Side-chain variants of a nanobody against a fungal Kre9/Knh1-like protein

The target was a yeast cell wall synthesis Kre9/Knh1-like N-terminal domain-containing protein from the fungal family Omphalotaceae. Its binding site spanned strands and adjoining loops, mixing hydrophobic patches with acidic side chains.

Target sequence: MYLPSILATLALGASLVASLTLDTPAGNLVAGGSFDIDWQSRANDPTAFTLFLLDANNLPFGLEADFGEVQTSSGSVTVTLPDDLQTKSYVLRAVNSSNVDFVYASSAAFTITAA

Starting nanobody (VHH) sequence: EVQLVESGGGVVQPGGSLRLSCAASGFTFSTSSMYWYRQAAGIERELIASIFYNGNTYYVDSVKGRFTISRDNSENTMYLQMNSLRAEDTGLYYCAAAPKYTTYFRIAYWGQGTLVTVSS

Backbone model:
């Protein structure tokens, strides 16, 4: 006859690590215009990251603009696009500010139209 | 007037070394991101190394461990130390500068290039 073992202490401190996601911009984006970059975040995402605009056809590093570091908790930032962008496909990337090879998130491709 | 002037190119044998310089004037160098591109005959200009406004660096895989980008803000000069050169490193090497525009950085200025020839 087995004696009951010690009941395990509740140990639900481990959470699923949620991935940072960047929303893909919608609508008619035009060079020199402004738009909001939005993202979704969870606990254990980095507290800050750098936002890049890349040429979708020159990955991994066809850098078109560096919007600098943002706070993850903000959920959004308003940016102004460079006014000399060409009509083509772009992506947004969230990268580690100290190691830009480390990509946290990438948007789908979207079009920006030249001014 | 903005100027970017590359120097240090030349002819070198495989396995050799060269040090390129890019002297900058006419913009705030210390707060700009700086880049080295190269162009081989018959292909588009490609990024090879970056040194960002915050001091972080980036290298494409083909040059990692062989090339070192650096900057001296007191001399407004960027450098590229190229070691273990290979024939495929032959090309015209350009520096480029991305000064800050309000809330972003974007390449606005290009040098004329300096020729590197690695002869086998």
């Amino acid at each position: 006859m087995y004696l009951p073992s010690i009941l395990a202490t509740l140990a639900l401190g481990a959470s699923l690590v949620a991935s940072l996601t960047l929303d893909t911009p919608a609508g008619n984006l035009v060079a020199g215009g402004s738009f909001d970059i939005d993202w979704q975040s969870r606990a254990n995402d980095p507290t800050a990251f750098t936002l890049f605009l890349l040429d979708a056809n020159n990955l991994p590093f066809g850098l078109e603009a560096d919007f600098g570091e943002v706070q993850t908790s903000s959920g959004s930032v308003t940016v102004t696009l460079p006014d000399d962008l060409q009509t083509k496909s772009y992506v947004l990337r969230a990268v580690n500010s100290s190691n830009v090879d480390f990509v946290y998130a990438s948007s789908a491709a979207f079009t920006i139209t030249a001014a | 007037e903005v100027q970017l002037v590359e120097s240090g190119g030349g002819v070198v044998q495989p396995g050799g070394s060269l040090r390129l310089s890019c002297a900058a004037s006419g913009f705030t160098f210390s707060t700009s991101s700086m880049y080295w591109y190269r162009q081989a005959a018959g292909i588009e200009r490609e990024l090879i190394a970056s040194i960002f406004y915050n001091g972080n660096t980036y290298y494409v895989d083909s040059v990692k461990g062989r090339f070192t980008i650096s900057r001296d803000n007191s001399e407004n000069t960027m450098y590229l130390q190229m070691n273990s050169l290979r024939a495929e490193d032959t090309g015209l090497y350009y520096c480029a500068a991305a000064p800050k525009y309000t809330t972003y950085f974007r390449i606005a200025y290009w040098g004329q290039g300096t020729l590197v020839t690695v002869s086998s």

Residues are numbered sequentially along each chain, without an antibody numbering scheme. All structures and effects on binding were computational predictions, and none was measured.

In the starting model, binder CDR2 lay against target Phe52 and the loop from Ser97 to Asp101. CDR3 met the target strand from Glu64 to Phe67 and the stretch from Thr80 to Asp84. Each step made one mutation in the baseline, meaning the best design so far, and was compared with it.

The first step, Y104F in CDR3, sharply lowered predicted affinity. Binder Tyr104 had rested against target Phe67, Thr80 and Pro82, whereas the variant could not be placed reliably on the target. Phenylalanine lacks only the hydroxyl, which suggested that this group mattered, although the contacts did not show why.

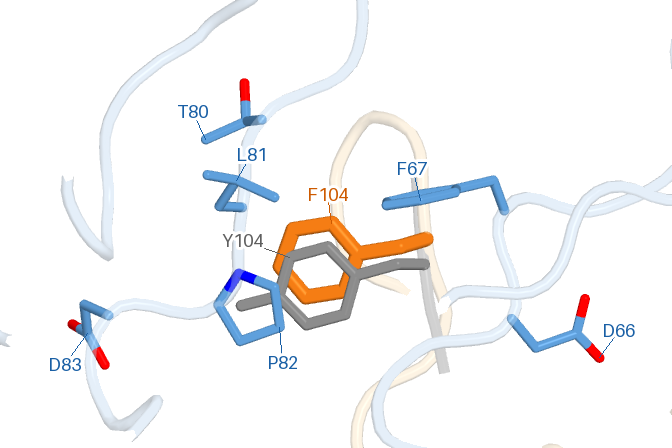
Y104F near target Phe67, Thr80 and Pro82, with the old side chain in gray, the new one in orange and target residues in blue. Here and below, any dashes link polar atoms that lie close in one sampled model; the text goes by what most predictions agree on, which may be fewer bonds.

R106Y, also in CDR3, was predicted to destabilize the complex greatly. Binder Arg106 had formed salt bridges with target Glu64 and Asp84, hydrogen-bonded to the Glu64 backbone and leaned on Pro82. No dependable binding mode emerged with tyrosine, plausibly because a neutral ring cannot complement these acidic side chains.

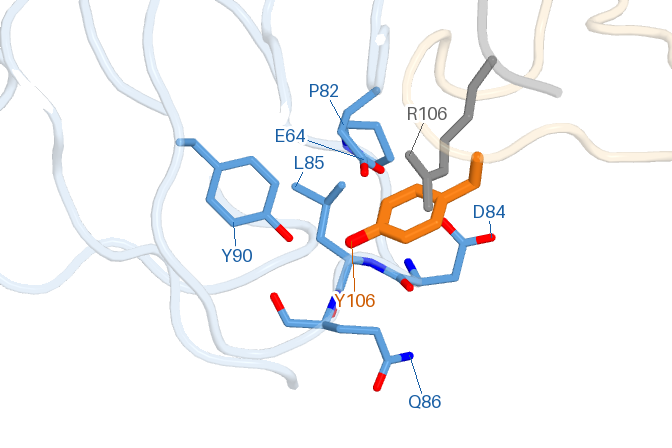
R106Y laid onto the baseline pose, with target Glu64, Pro82 and Asp84.

With Y104L, predicted affinity fell steeply, and the position of the nanobody became uncertain. Leucine is hydrophobic but branched, and it may have been a poor substitute for a flat, hydroxyl-bearing ring against target Phe67, Thr80 and Pro82.

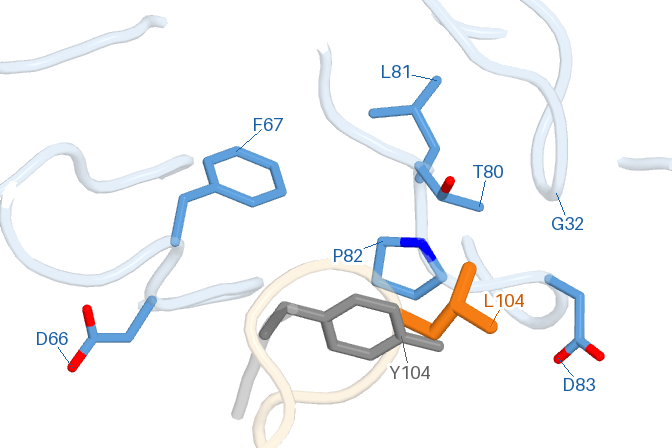
Y104L superimposed on the baseline pose, beside target Phe67, Thr80 and Pro82.

T103K in CDR3 caused a large drop in predicted affinity. Binder Thr103 had only grazed target Asp66, Phe67 and Thr80, yet the lysine variant gave no well-defined complex. Such light contacts did not explain the loss, and nearby acidic residues were evidently no guarantee that an added positive charge would help.

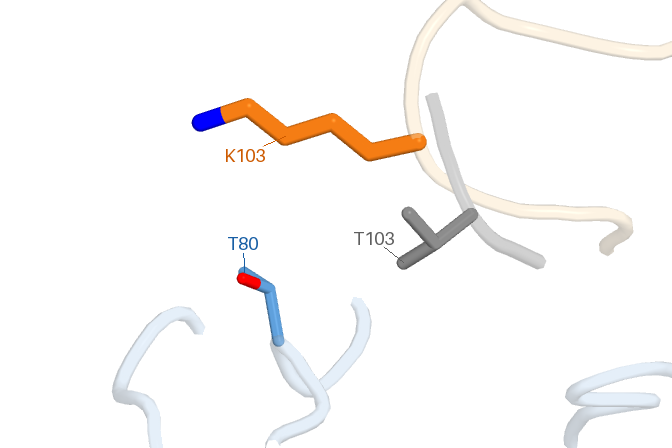
T103K laid onto the baseline pose, next to target Thr80.

Y58W in CDR2 raised predicted affinity substantially. Binder Tyr58 had lain against target Val100 and Asp101. Tryptophan kept the Val100 contact, reached target Phe61 and formed a hydrogen bond with Asp101, while binder Leu47 lost its own contact with Phe61. The indole probably suited this spot by combining a broad hydrophobic face with an NH donor. This variant became the baseline.

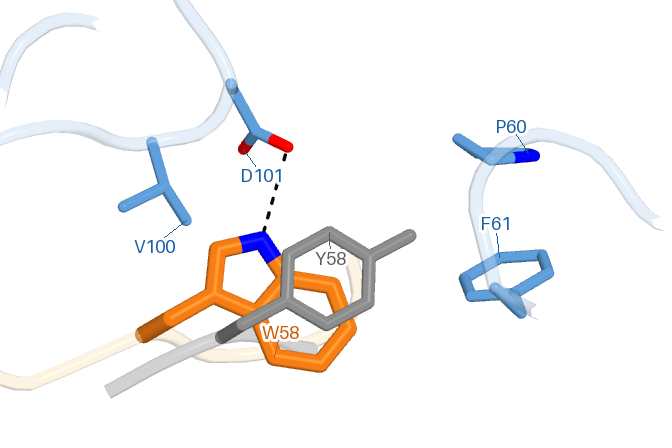
Y58W with target Pro60, Phe61, Val100 and Asp101.

On that background, Y53V in CDR2 was predicted to destabilize the complex severely. Binder Tyr53 had hydrogen-bonded to the backbone of target Glu69. Valine has neither the reach nor a polar side chain for that bond, which may be why the variant had no reliable placement.

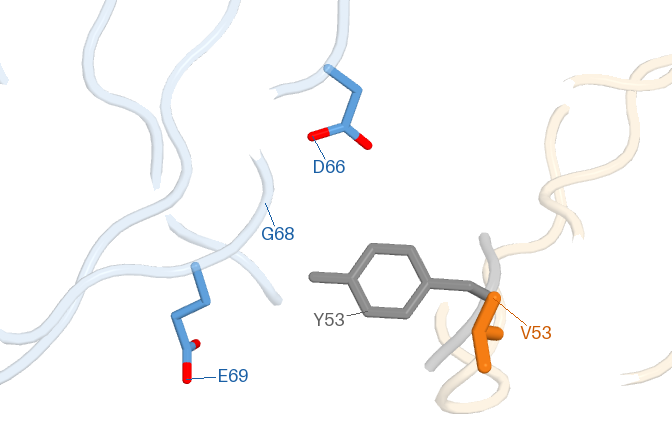
Y53V overlaid on the baseline pose, with target Asp66, Gly68 and Glu69.

Y53N lowered predicted affinity by a wide margin and left the binding mode unresolved. Asparagine can donate hydrogen bonds, but it is much shorter than tyrosine and probably could not span the distance to the target Glu69 backbone.

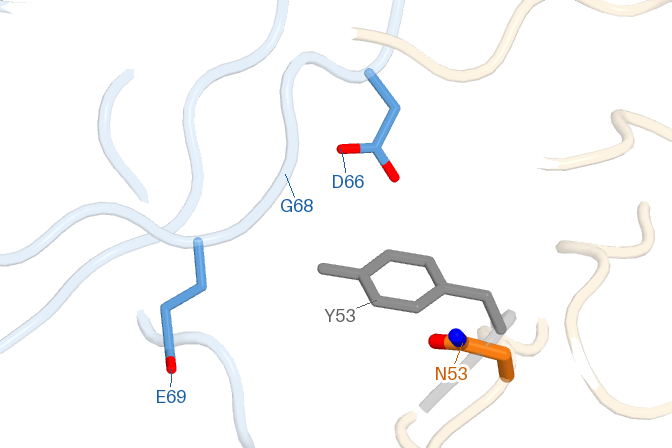
Y53N near target Asp66, Gly68 and Glu69.

After Y104R, predicted affinity fell far below the baseline. No trustworthy arrangement replaced the packing of tyrosine on target Phe67, Thr80 and Pro82. Although the wider site was acidic, this patch was uncharged and seemed ill suited to a flexible cation.

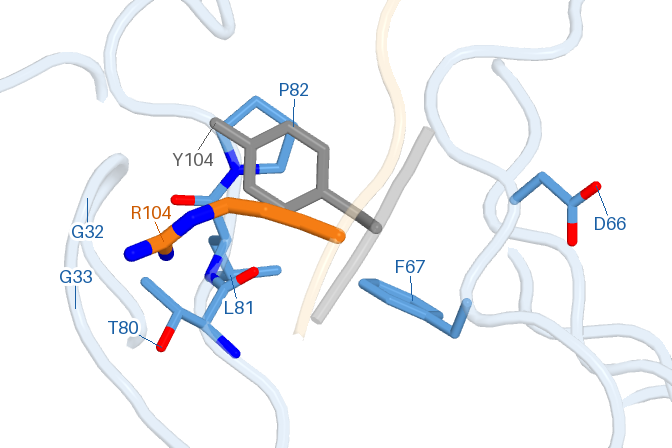
Y104R laid onto the baseline pose, among target Asp66, Phe67, Thr80 and Pro82.

R106I was strongly destabilizing in the prediction, and the nanobody had no clear orientation on the target. Isoleucine might offer a nonpolar surface to target Pro82, but it cannot form the salt bridges to Glu64 and Asp84. As with tyrosine, loss of the charge was a likely cause.

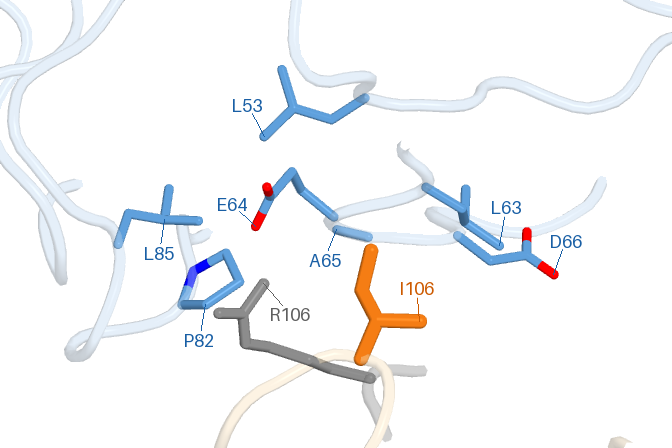
R106I superimposed on the baseline pose, with target Glu64, Ala65 and Pro82.

The next step, N56Q in CDR2, greatly reduced predicted affinity. Binder Asn56 had hydrogen-bonded to the backbone of target Ser97 and touched Ser98. Glutamine kept both interactions and added bonds to the backbone of target Asn99 and Val100, and a close approach of like charges between binder Asp61 and target Asp101 disappeared. These apparently favorable changes did not explain the outcome, a reminder that extra hydrogen bonds need not make a better design.

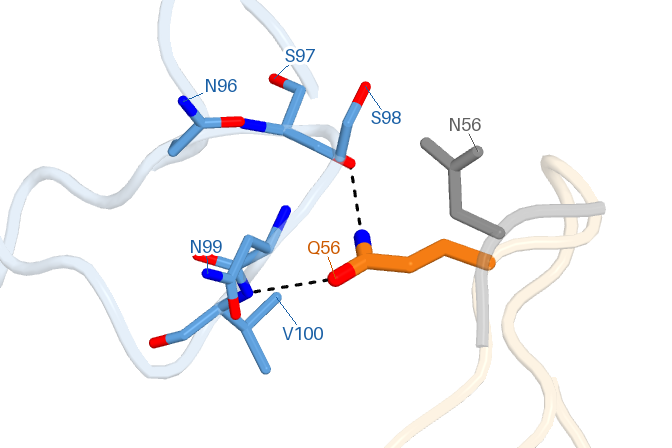
N56Q beside the target segment from Asn96 to Val100.

F105K in CDR3 brought a steep fall in predicted affinity. Binder Phe105 had lain against target Asp66, and the two residues had shared a hydrogen bond between their backbones. Lysine might have been expected to pair with the aspartate, but no convincing complex was obtained. The ring may have helped hold the two backbones together.

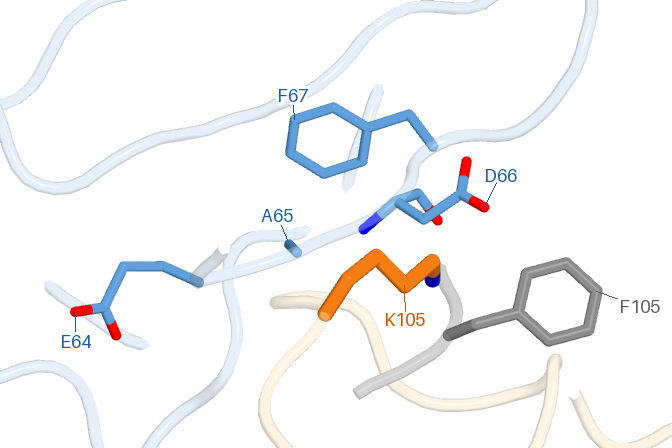
F105K overlaid on the baseline pose, along target Glu64 to Phe67.

F52T in CDR2 was predicted to destabilize the complex markedly. Binder Phe52 had nestled against target Phe52 and Val100, and without it the nanobody could not be positioned with confidence. The small, polar threonine presumably covered too little of this hydrophobic patch.

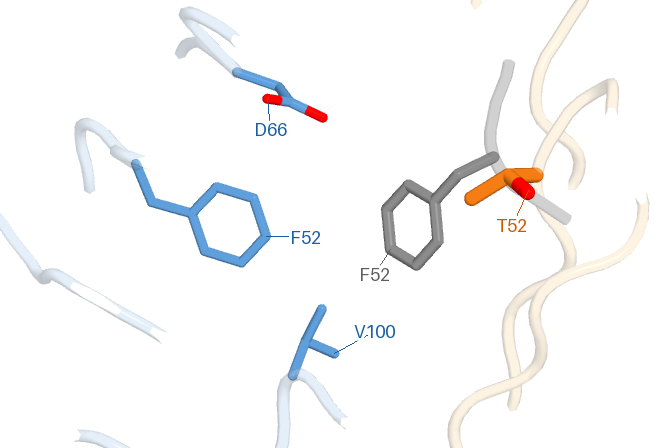
Binder mutation F52T with target Phe52, Asp66 and Val100.

With W58M, predicted affinity dropped sharply and the binding geometry became uncertain. Methionine is hydrophobic, but its side chain cannot donate a hydrogen bond to target Asp101, and it probably bridged target Phe61 and Val100 less well than the rigid indole had.

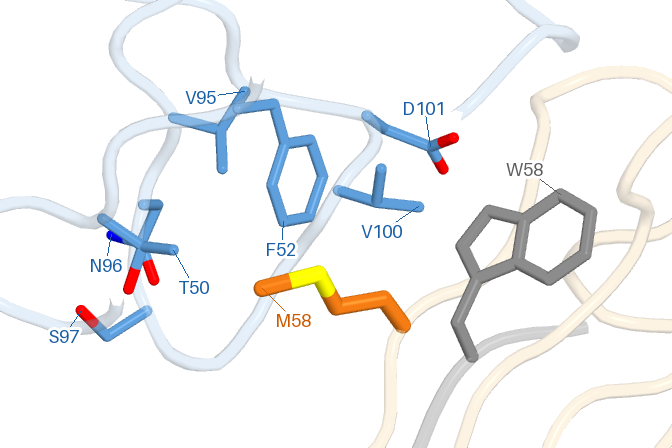
W58M near target Phe52, Ser97, Val100 and Asp101.

T102Y in CDR3 lowered predicted affinity. Binder Thr102 had made only glancing contact with target Thr80, and tyrosine found no consistent partner on the target. The larger side chain thus seemed to add bulk without adding interface.

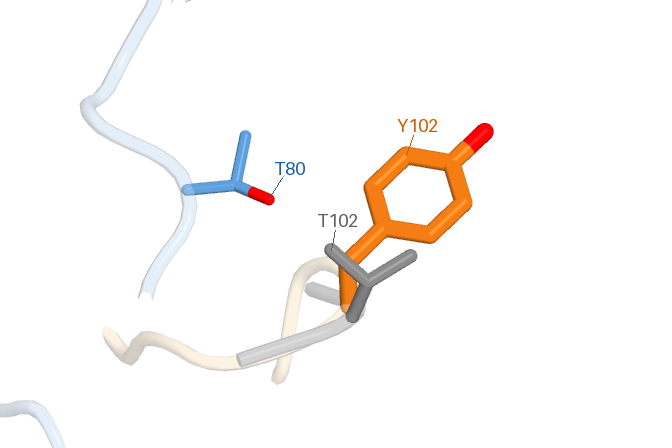
T102Y next to target Thr80.

F105Y was predicted to stabilize the complex. Tyrosine retained both the backbone hydrogen bond and the packing that phenylalanine had made with target Asp66, so the contacts did not account for the gain. One possibility was that a more polar ring suited the acidic surroundings. The mutation joined Y58W in the baseline.

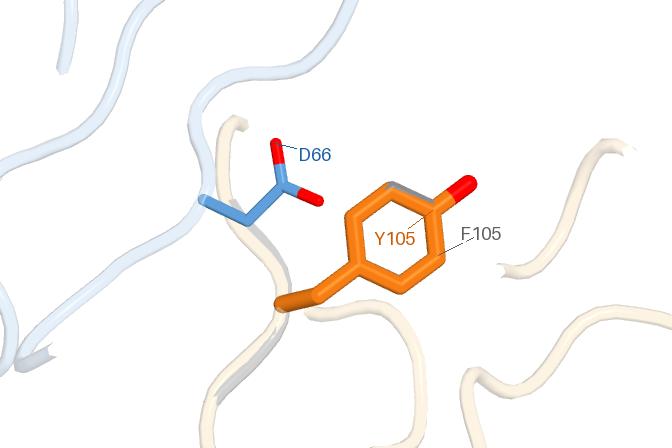
F105Y beside target Asp66.

With Y105W, predicted affinity rose further. Tryptophan preserved the backbone hydrogen bond and packing with target Asp66 and extended onto Gly68. Glycine has no side chain, so it probably left room for the wider ring to lie against the strand. The baseline now carried Trp58 and Trp105.

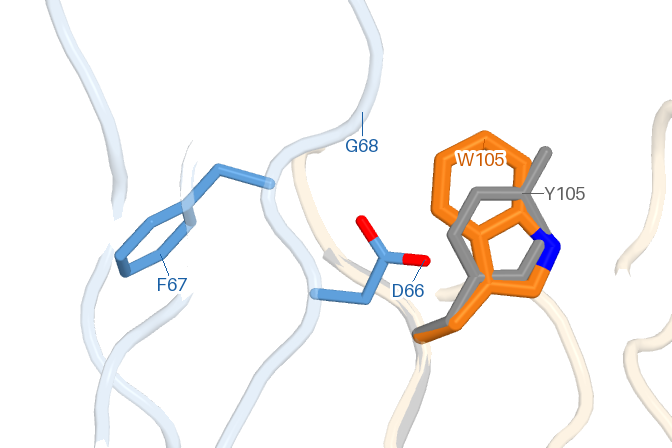
Y105W along target Asp66, Phe67 and Gly68.

Y104H produced a large loss of predicted affinity, with no reliable placement of the nanobody. Histidine is aromatic and polar, but smaller than tyrosine. Together with the phenylalanine, leucine and arginine variants, it suggested that the site on target Phe67, Thr80 and Pro82 called for both the ring and the hydroxyl of tyrosine.

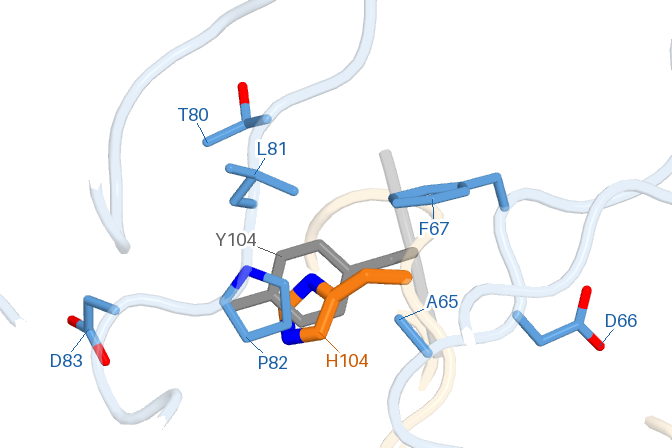
Y104H laid onto the baseline pose, with target Phe67, Thr80 and Pro82.

R106Y, made this time in the baseline with both tryptophans, was again predicted to be strongly destabilizing. Here a binding mode was obtained, in which tyrosine touched target Ala65 and Pro82 but lacked the salt bridges to Glu64 and Asp84 and the bond to the Glu64 backbone. Binder Thr103 also lost a hydrogen bond that it made to the target Thr80 backbone in this baseline. New contacts of binder Tyr35 with target Leu63, and of binder Glu46 and Leu47 with target Phe61, apparently did not compensate.

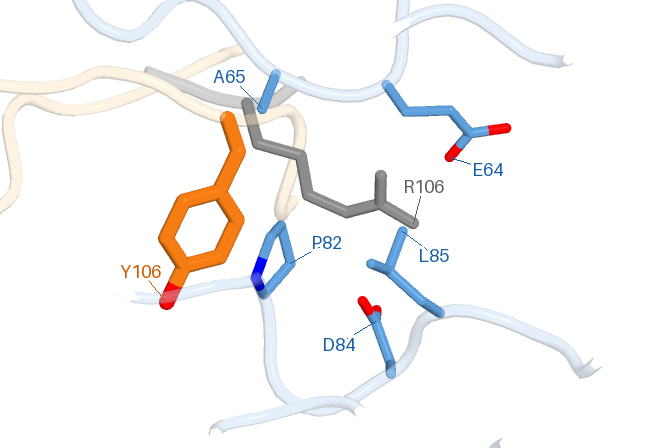
R106Y among target Glu64, Ala65, Pro82 and Asp84.

F52L cut predicted affinity sharply. Where phenylalanine had packed against target Phe52 and Val100, leucine only brushed Asp66 and Val100. Binder Tyr35 gained packing with target Leu63, and binder Trp58 with target Asp101, without offsetting the loss. Alongside F52T, this implied that the position needed the size and shape of an aromatic ring as well as hydrophobicity.

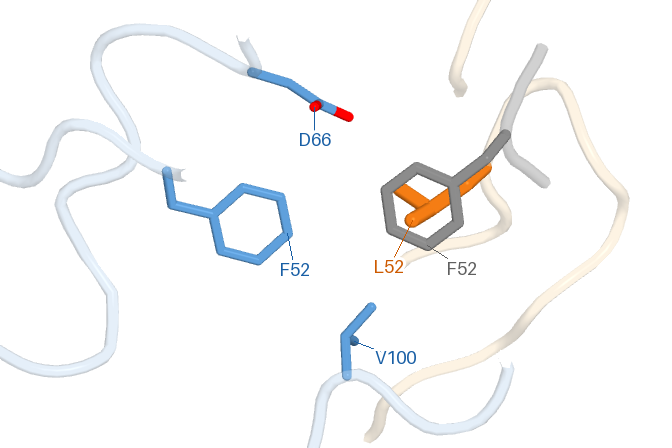
Binder mutation F52L with target Phe52, Asp66 and Val100.

The best design overall was Y58W/F105W relative to the start. Its predicted affinity was far higher than that of the starting nanobody, and its interface was modelled with confidence.

Final nanobody sequence: EVQLVESGGGVVQPGGSLRLSCAASGFTFSTSSMYWYRQAAGIERELIASIFYNGNTWYVDSVKGRFTISRDNSENTMYLQMNSLRAEDTGLYYCAAAPKYTTYWRIAYWGQGTLVTVSS

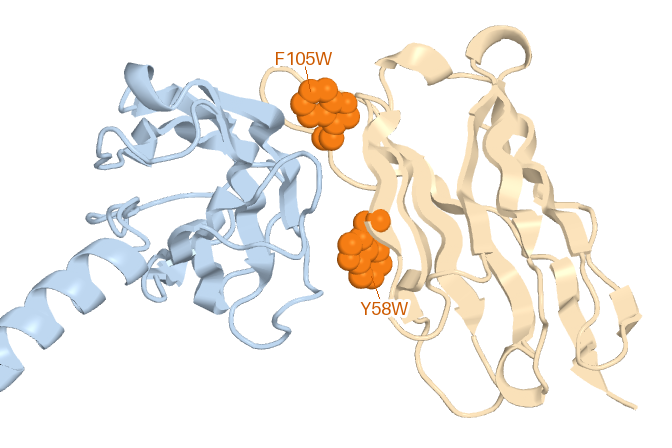
The whole final complex, with the target in pale blue, the binder in pale orange and the side chains changed by Y58W/F105W as orange spheres.

Taken together, the predictions favored a largely aromatic interface carried by CDR2 and CDR3, with positive charge at specific acidic partners. In CDR2 they favored binder Phe52 on target Phe52 and Val100, Tyr53 reaching the target Glu69 backbone, the short amide of Asn56 at target Ser97, and Trp58 spanning target Phe61, Val100 and Asp101. In CDR3 they favored threonines at 102 and 103, tyrosine at 104 on target Phe67, Thr80 and Pro82, and arginine at 106 between target Glu64 and Asp84. At binder position 105, over target Asp66 and Gly68, tryptophan ranked above tyrosine and tyrosine above phenylalanine. Binder framework residue Lys64 also formed a salt bridge with target Asp101, although it was never varied.

The predictions disfavored replacing the interface aromatics with smaller or aliphatic side chains, removing the hydroxyl of binder Tyr104 or the charge of Arg106, and enlarging positions 56 or 102. Despite the acidity of the site, they also disfavored added positive charge at binder positions 103, 104 and 105.